Antibody Fv variants against a KTSC domain-containing protein

Target, a KTSC domain-containing protein from Alphaproteobacteria: MKRDYEITRSNWNGIEIEIRWNRNYLVYDDQTHMAHLEVLSVKPDRAPLPITETGYKSHFTHVSTVEGYDSPEAFVEAWLDHASYAPAWREAQSAKAQLSLF

Starting Fv, numbered sequentially along each chain: VH: EVQLVQSGAEVKKPGASVKVSCKASGYTFTADILHWVRQAPGQGLEWIGGIFVVLGKAKYRRKFQGRVTMTADTSTSTVYMELSSLRSEDTAVYYCTRVGNPLDLDYADYWGQGTLVTVSS VL: DVQVTQSPSSLSASVGDRVTITCRSSQSIDPEDRSDDLSWYLHKPGKAPQLLIYGIDYRASGVPDRFSGSGSGTDFTLTISSLQPEDFATYYCLQQPRPYLTFGQGTKVEIK

Modelled complex:
């Protein structure tokens, strides 16, 4: 079964990401909508993000969680911004900056 | 590391119910789908259903609808499968599994160790 | 509902033989659909199924080079280039148009 995804691109902190959004991934008899969101780093290819060490994140969610934002891109950017405060992410970025001095 | 640890073997009489547990660790429990797959003696692998943990909602193979219920307890990171109105043909090893995603660079399945359910009169 | 048919249902082979197992799906696999995939499993009694091939032709970690996958559309093949003693098992293809999983009926590879 093919699934209709809205595919867009965004740039977050110099990383180009592809965002795939399907608001009607699965609709239950009680009209609950399972939505599916995918985030993939494409430039640099598979670059780590605060939400994924491998550059790809699959996220199943209520449609209302994402559609409370202006767009799936706005949701993802807010998600990445929030996750970027995690100490593990900040430590990884600091270590990367040190290596680039050589 | 991802681990799926299932409850122990069960012996049941026809008409009874069985509830098998699957405790997950080593990944974000609510982020994915957990599936149940069984194999009866001399038979192939058969998908029973899967649960989207974030919603607490499941989808079942049609032949099991009405007899199977899947639930999740996020406080213990545990998924349950309950199969009711048991018949002798429900004798099988039951597995919980998190099937991998092909875009994950560390693409790997995780399978529970299996739970033998024996239904005999 | 997706249906997946394996062929043959069983075969007898000797160590060193080249073995080919085919899998046909009632629904074409779109390589751009990240929620749909075709994979191959090895299963021995008393053990959980072991992933061999995912994404049609990628070997899972730790799987020997003698295992390879190929195919497109609705027709897929698992090849074992030189059968080893540990390869006598039942093999399954799996198509997963999520949330659904559909296994083929299995191919039992027996020692001749």
């Amino acid at each position: 079964m093919k699934r209709d995804y809205e595919i867009t691109r965004s740039n977050w902190n110099g990383i180009e990401i592809e965002i795939r959004w399907n608001r009607n991934y699965l609709v239950y008899d009680d009209q609950t909508h399972m939505a599916h969101l995918e985030v993939l780093s494409v430039k640099p290819d598979r670059a780590p993000l605060p939400i994924t060490e491998t550059g790809y994140k699959s996220h199943f969610t209520h449609v209302s969680t994402v559609e409370g934002y202006d767009s799936p891109e706005a949701f993802v950017e807010a998600w990445l911004d929030h996750a970027s405060y995690a100490p593990a992410w900040r430590e990884a970025q600091s270590a990367k900056a040190q290596l680039s001095l050589f | 590391e991802v681990q799926l640890v299932q409850s122990g073997a069960e012996v049941k009489k026809p008409g009874a119910s069985v509830k098998v547990s699957c405790k997950a660790s080593g990944y974000t429990f609510t982020a994915d789908i957990l599936h149940w797959v069984r194999q009866a003696p001399g038979q192939g692998l058969e998908w029973i259903g899967g649960i989207f943990v974030v919603l607490g909602k499941a989808k079942y193979r049609r032949k099991f609808q009405g007899r199977v219920t899947m639930t999740a307890d996020t406080s213990t990171s545990t998924v349950y499968m309950e199969l009711s109105s048991l018949r002798s043909e429900d004798t099988a090893v039951y597995y919980c599994t998190r099937v991998g995603n092909p875009l994950d660079l560390d693409y790997a399945d995780y399978w529970g160790q299996g739970t033998l359910v024996t239904v005999s009169s | 509902d997706v249906q997946v048919t394996q062929s043959p249902s069983s075969l007898s082979a000797s160590v060193g033989d080249r073995v080919t197992i085919t899998c046909r799906s009632s629904q074409s696999i779109d390589p751009e659909d990240r929620s749909d995939d075709l994979s191959w499993y090895l299963h021995k009694p008393g053990k959980a199924p072991q992933l061999l091939i995912y994404g049609i032709d990628y070997r899972a970690s730790g799987v020997p080079d003698r295992f390879s996958g190929s195919g497109s559309g609705t027709d897929f093949t698992l090849t074992i280039s030189s059968l080893q003693p540990e390869d006598f098992a039942t093999y399954y293809c799996l198509q997963q148009p999520r949330p659904y999983l559909t296994f083929g009926q299995g191919t039992k590879v027996e020692i001749k």

All structures and binding outcomes described here were computed, and none was measured.

(1) VH A58L with VL R34F underperformed the starting Fv in silico. Both mutations added hydrophobic side chains, in CDR-H2 and CDR-L1 respectively, and the second removed a positive charge. Neither Fv could be placed reliably on the target, so contacts offered no explanation. The starting Fv remained the baseline.

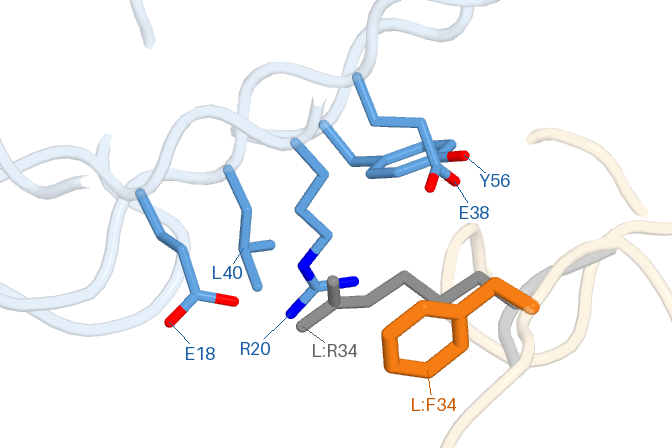
VL R34F with target Glu18, Arg20 and Glu38, showing the old side chain in gray, the new one in orange and target residues in blue. Only one of the repeated predictions is pictured each time, with dashes for its possible hydrogen bonds; the text goes by what most predictions agree on, which may be fewer bonds.

(2) VH N101Q ranked level with the baseline and was not retained. The longer amide in CDR-H3 formed a hydrogen bond to target Ser58, whereas the placement of VH Asn101 had been uncertain.

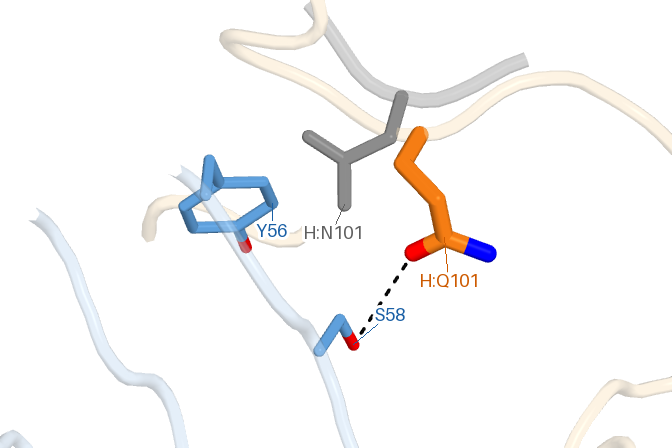
VH N101Q with target Tyr56 and Ser58.

(3) VH F52R/N101M gave a predicted loss. It exchanged an aromatic ring in CDR-H2 for a charge, and an amide in CDR-H3 for a nonpolar chain. With no dependable binding mode before or after, the cause was unresolved.

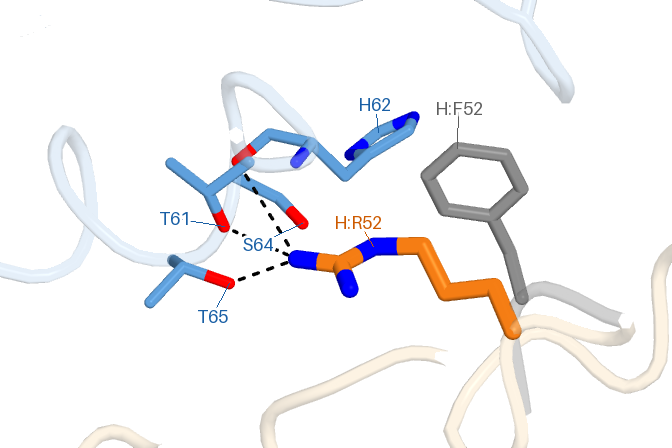
VH F52R with target Thr61 and His62, the old binder superposed on the new pose.

(4) VH N101Y with VL D30Y left predicted binding essentially unchanged. VH Tyr101 lay against target Tyr56, while VL Tyr30 in CDR-L1 found no consistent partner. Neither mutation was kept.

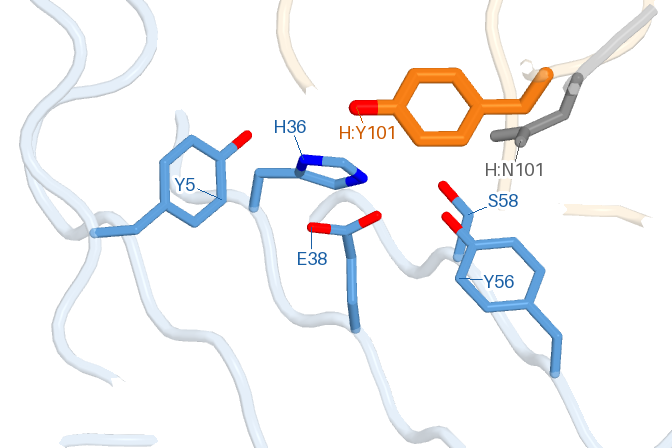
VH N101Y with target His36, Tyr56 and Ser58.

(5) VH A31N was predicted to bind more tightly and became the baseline. Where the Ala31 Fv had lacked a well-defined pose, Asn31 in CDR-H1 rested against target His59 and hydrogen-bonded to the backbone of target Phe60. An amide offers polar bonding that a methyl group cannot, which probably helped to anchor the loop.

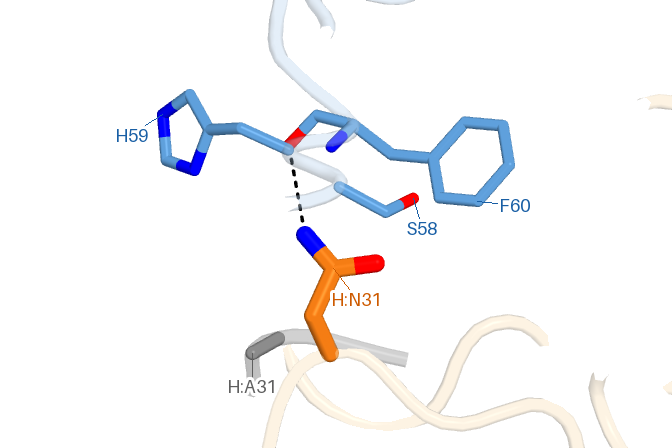
VH A31N with target Ser58, His59 and Phe60.

(6) VH F52R/K57R produced a large predicted loss. In the baseline, VH Phe52 packed against target Leu26, Met34 and Phe60, while VH Lys57 lay along target Tyr28 and Thr32 and formed a salt bridge with Asp30. The variant had no reliable pose. Placing a charge on that hydrophobic patch was a plausible cause, although the two mutations were not separated.

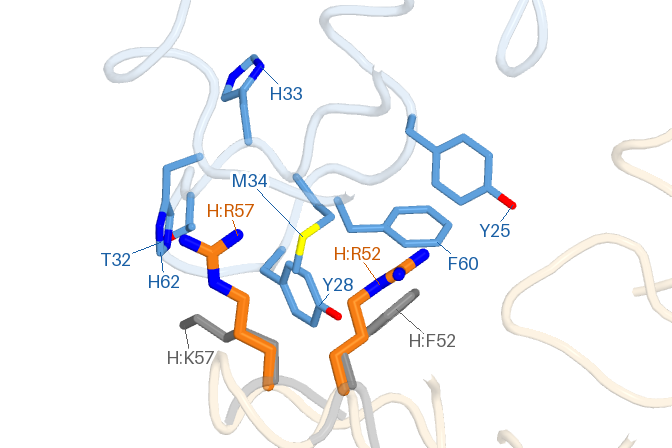
VH F52R/K57R superposed on the earlier design's pose, with target Tyr28, Thr32, Met34 and Phe60.

(7) VH F52Y/D104E ranked lower. It added a hydroxyl to the ring that met target Leu26, Met34 and Phe60, and lengthened a CDR-H3 acid that had only grazed target Tyr56 and Ser58. Although both changes were conservative, the binding mode became uncertain, and either could have been responsible.

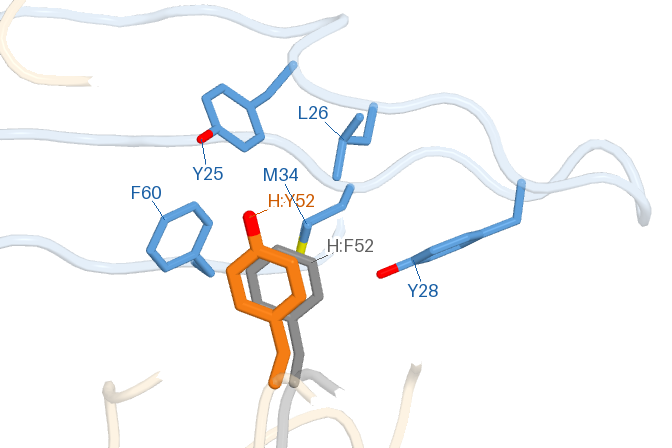
VH F52Y with target Leu26, Met34 and Phe60.

(8) VH D104L was predicted to destabilize the complex severely, and the Fv no longer docked convincingly. The marginal contacts of VH Asp104 with target Tyr56 and Ser58 did not explain so large an effect. The short carboxylate may instead have supported the conformation of CDR-H3.

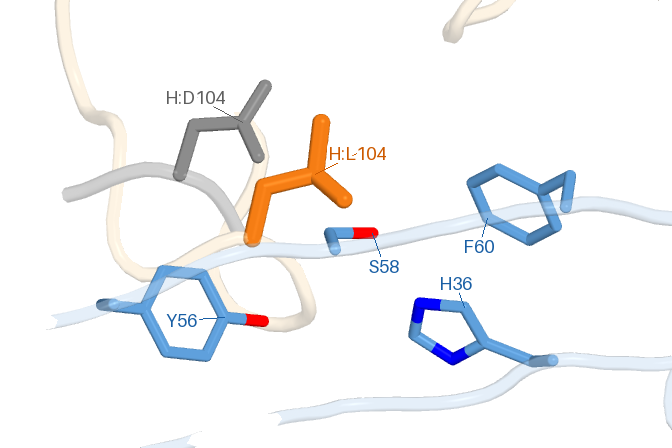
VH D104L with target His36, Tyr56 and Ser58.

(9) Weaker binding was predicted for VH N31Q/L55Y. VH Asn31 had engaged target His59 and the Phe60 backbone, and VH Leu55 had sat against target Met34, Phe60 and His62. The variant could not be positioned with confidence. Either larger side chain might have fitted poorly around target Phe60.

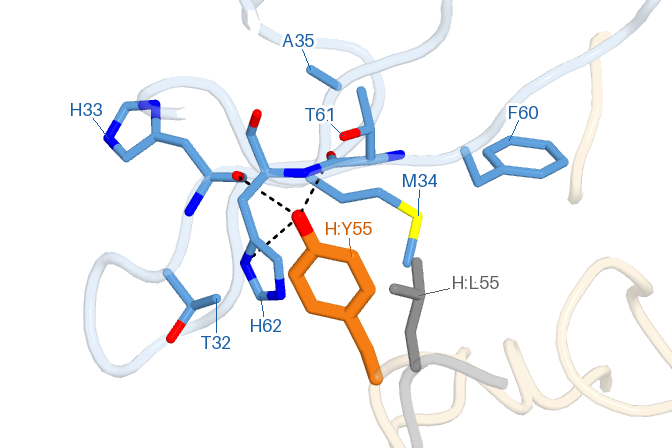
VH L55Y with target Met34, Phe60 and His62.

(10) VH L105E was neutral in silico. Leu105 in CDR-H3 had made no persistent contact, whereas the glutamate hydrogen-bonded to target Thr52 and touched Thr54. The cost of desolvating a charge may have offset these contacts, and the baseline stood.

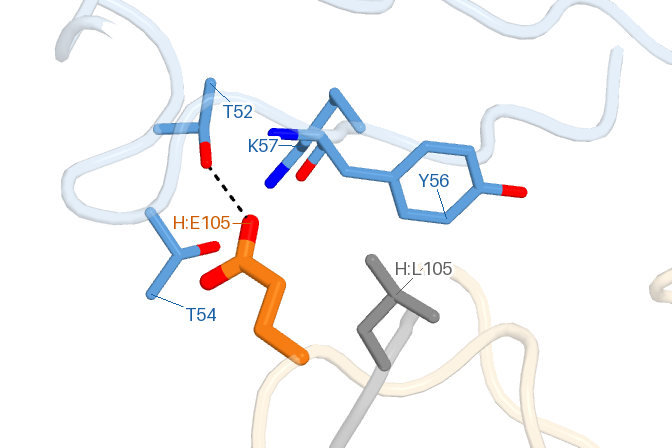
VH L105E with target Thr52 and Thr54, the old binder superposed on the new pose.

(11) VH K59N brought neither a predicted gain nor a loss and was set aside. The lysine had stretched across target Leu26 and Tyr28. The shorter asparagine hydrogen-bonded to Tyr28 instead, and VH Phe52 lost contact with target Leu26, suggesting an even trade of packing for a polar bond.

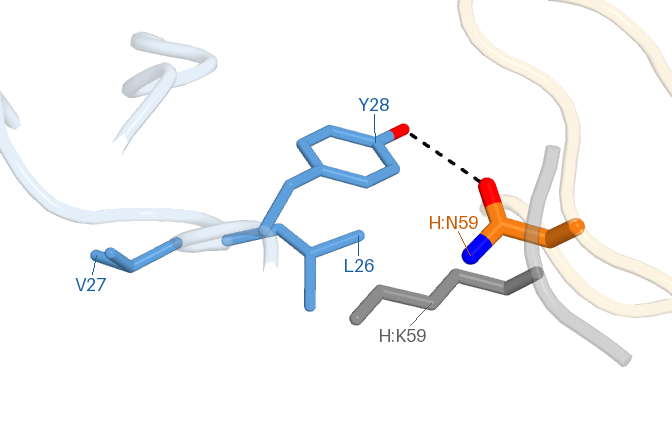
VH K59N with target Leu26, Val27 and Tyr28.

(12) VL P97Y outperformed the baseline by a wide margin in silico and was carried forward. Pro97 in CDR-L3 had not engaged the target consistently. The tyrosine packed against target Met1 and Arg3, with hydrogen bonds to the Met1 backbone and to Arg3. Elsewhere, VH Asn31 gained a main-chain hydrogen bond with target Phe60, VH Ile33 met the same residue, and VH Phe52 reached target Tyr25, although VL Arg34 left target Tyr56. A foothold on the target's N-terminus appeared to seat the whole Fv better.

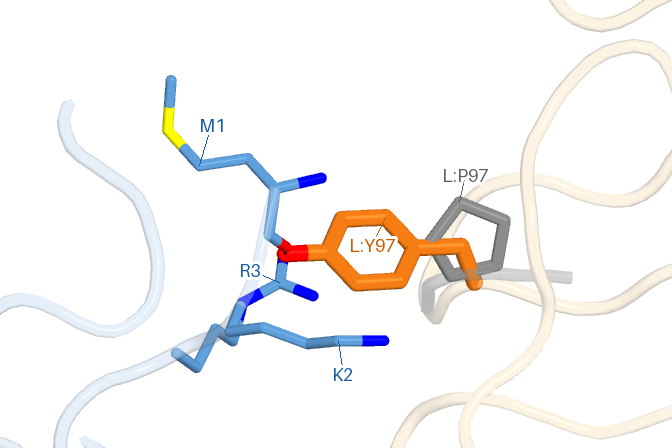
VL P97Y with target Met1, Lys2 and Arg3.

(13) VH N31Q with VL Y97F ranked below the new baseline. VH Gln31 hydrogen-bonded to target Lys57, giving up the His59 packing and the bonds to Phe60. VL Phe97 covered target Met1, Lys2 and Arg3 without the tyrosine's hydrogen bonds. VH Val54 and Asn101 gained contacts with target Phe60 and Tyr56, respectively, while VH Ala58 lost its backbone bond to target Tyr28. A poorer fit of the longer amide was one possible cause, but it was not tested alone.

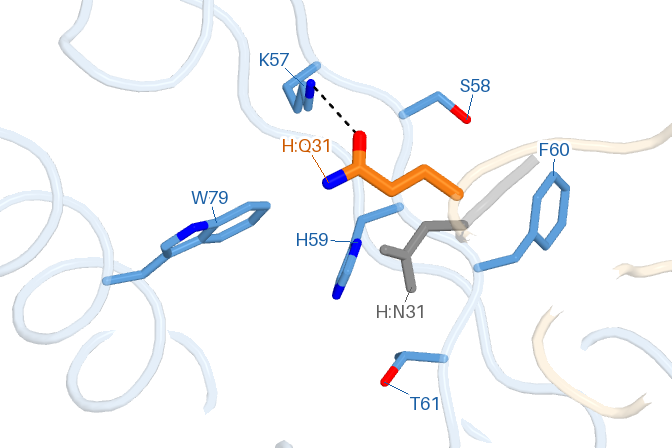
VH N31Q with target Lys57, His59 and Phe60.

(14) VH A58G/L105A gave a predicted gain and became the baseline. VH Gly58 preserved the backbone hydrogen bond to target Tyr28. VH Leu105 had by now come to lie against target Arg46 and Thr54, and alanine kept only the latter contact. VL Tyr100 gained packing with target Leu26, while VH Leu55 and Asp106 parted from target His62 and Thr54, respectively. These contacts did not clearly account for the gain. Either smaller residue may have let its loop settle more easily.

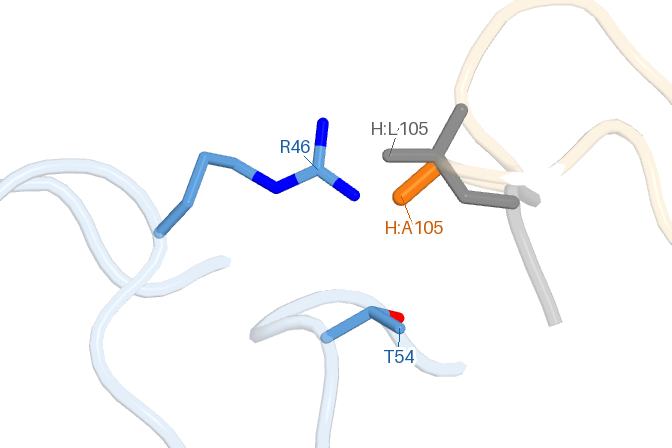
VH L105A with target Arg46 and Thr54.

(15) VL Y97F alone ranked about equal to the baseline, and tyrosine was retained. Phenylalanine lost the hydrogen bond to target Arg3, kept the packing with Met1 and Arg3, and added Lys2. The ring therefore seemed to matter more than the hydroxyl, which pointed to VH N31Q as the likelier liability in variant 13.

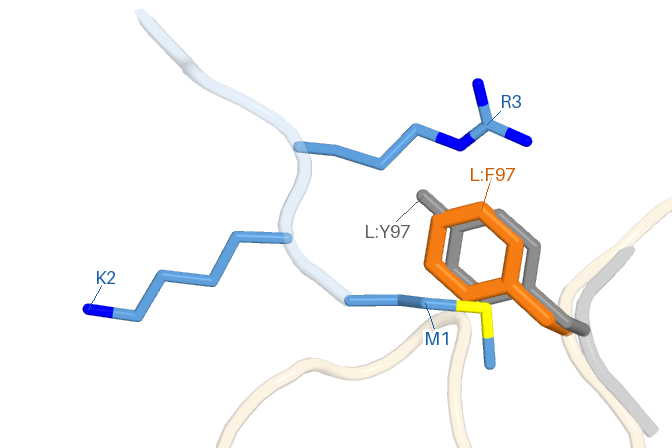
VL Y97F with target Met1, Lys2 and Arg3.

(16) VH N31L was predicted to bind much more weakly. Leucine still touched target His59, but the hydrogen bonds to the Phe60 backbone disappeared. VL Arg98 also lost its bond to target Ser58 and VL Tyr100 its contact with target Leu26, although VH Leu55 regained target His62. Because leucine is close to asparagine in size, the missing amide was the probable cause.

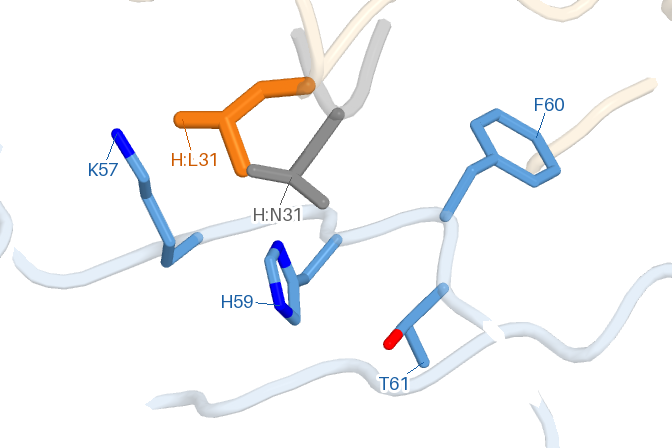
VH N31L with target His59, Phe60 and Thr61.

(17) VH A105Y made no appreciable difference to the ranking and was not adopted. The tyrosine leaned on target Arg46, whereas alanine had touched Thr54, and VL Ser35 gained a hydrogen bond to target Arg3. The position appeared to tolerate quite different side chains.

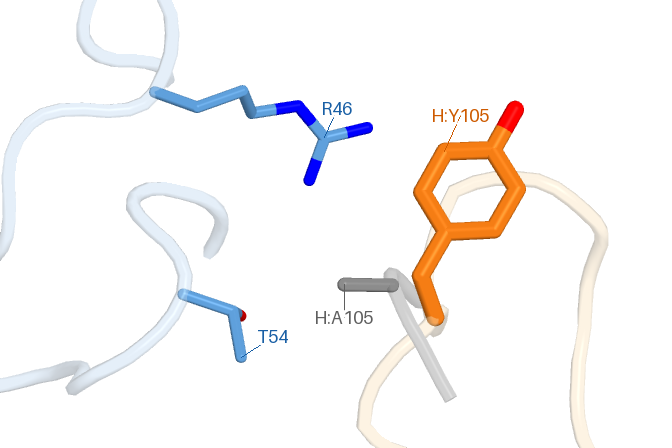
VH A105Y with target Arg46 and Thr54.

The best design overall was variant 14, which carried VH A31N/A58G/L105A and VL P97Y. It ranked far higher than the starting Fv, and its interface was predicted with confidence.

Final Fv: VH: EVQLVQSGAEVKKPGASVKVSCKASGYTFTNDILHWVRQAPGQGLEWIGGIFVVLGKGKYRRKFQGRVTMTADTSTSTVYMELSSLRSEDTAVYYCTRVGNPLDADYADYWGQGTLVTVSS VL: DVQVTQSPSSLSASVGDRVTITCRSSQSIDPEDRSDDLSWYLHKPGKAPQLLIYGIDYRASGVPDRFSGSGSGTDFTLTISSLQPEDFATYYCLQQYRPYLTFGQGTKVEIK

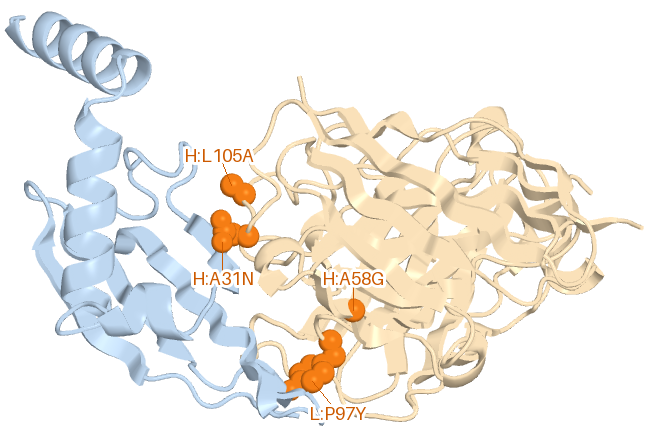
The final complex, with the target in pale blue, the Fv in pale orange and side chains that differ from the start as orange spheres.

Taken together, the predictions favored a short amide at VH position 31, able to bond to the backbone of target Phe60, and an aromatic ring, tyrosine or phenylalanine, at VL position 97 against target Met1 and Arg3. In the modelled interface, nonpolar VH Ile33, Phe52, Val54 and Leu55 covered the target strands around Leu26, Met34 and Phe60. The backbone of VH Lys57 and Gly58 bonded to target Tyr28, and VL Arg98 to target Arg3, Tyr25 and Ser58. Basic side chains met the target's acids, VH Lys57 pairing with Asp30 and VL Arg34 with Glu18 and Glu38. Small residues at VH positions 58 and 105 were favored as a pair, as was keeping VH Asp104.

The predictions most clearly disfavored leucine at VH position 31 or 104. Variants that introduced VH Gln31 or replaced VH Phe52, VH Leu55, VH Lys57 or VL Arg34 also ranked lower, although each carried a second mutation. New contacts from VH positions 59, 101 or 105 were not enough to yield a predicted gain.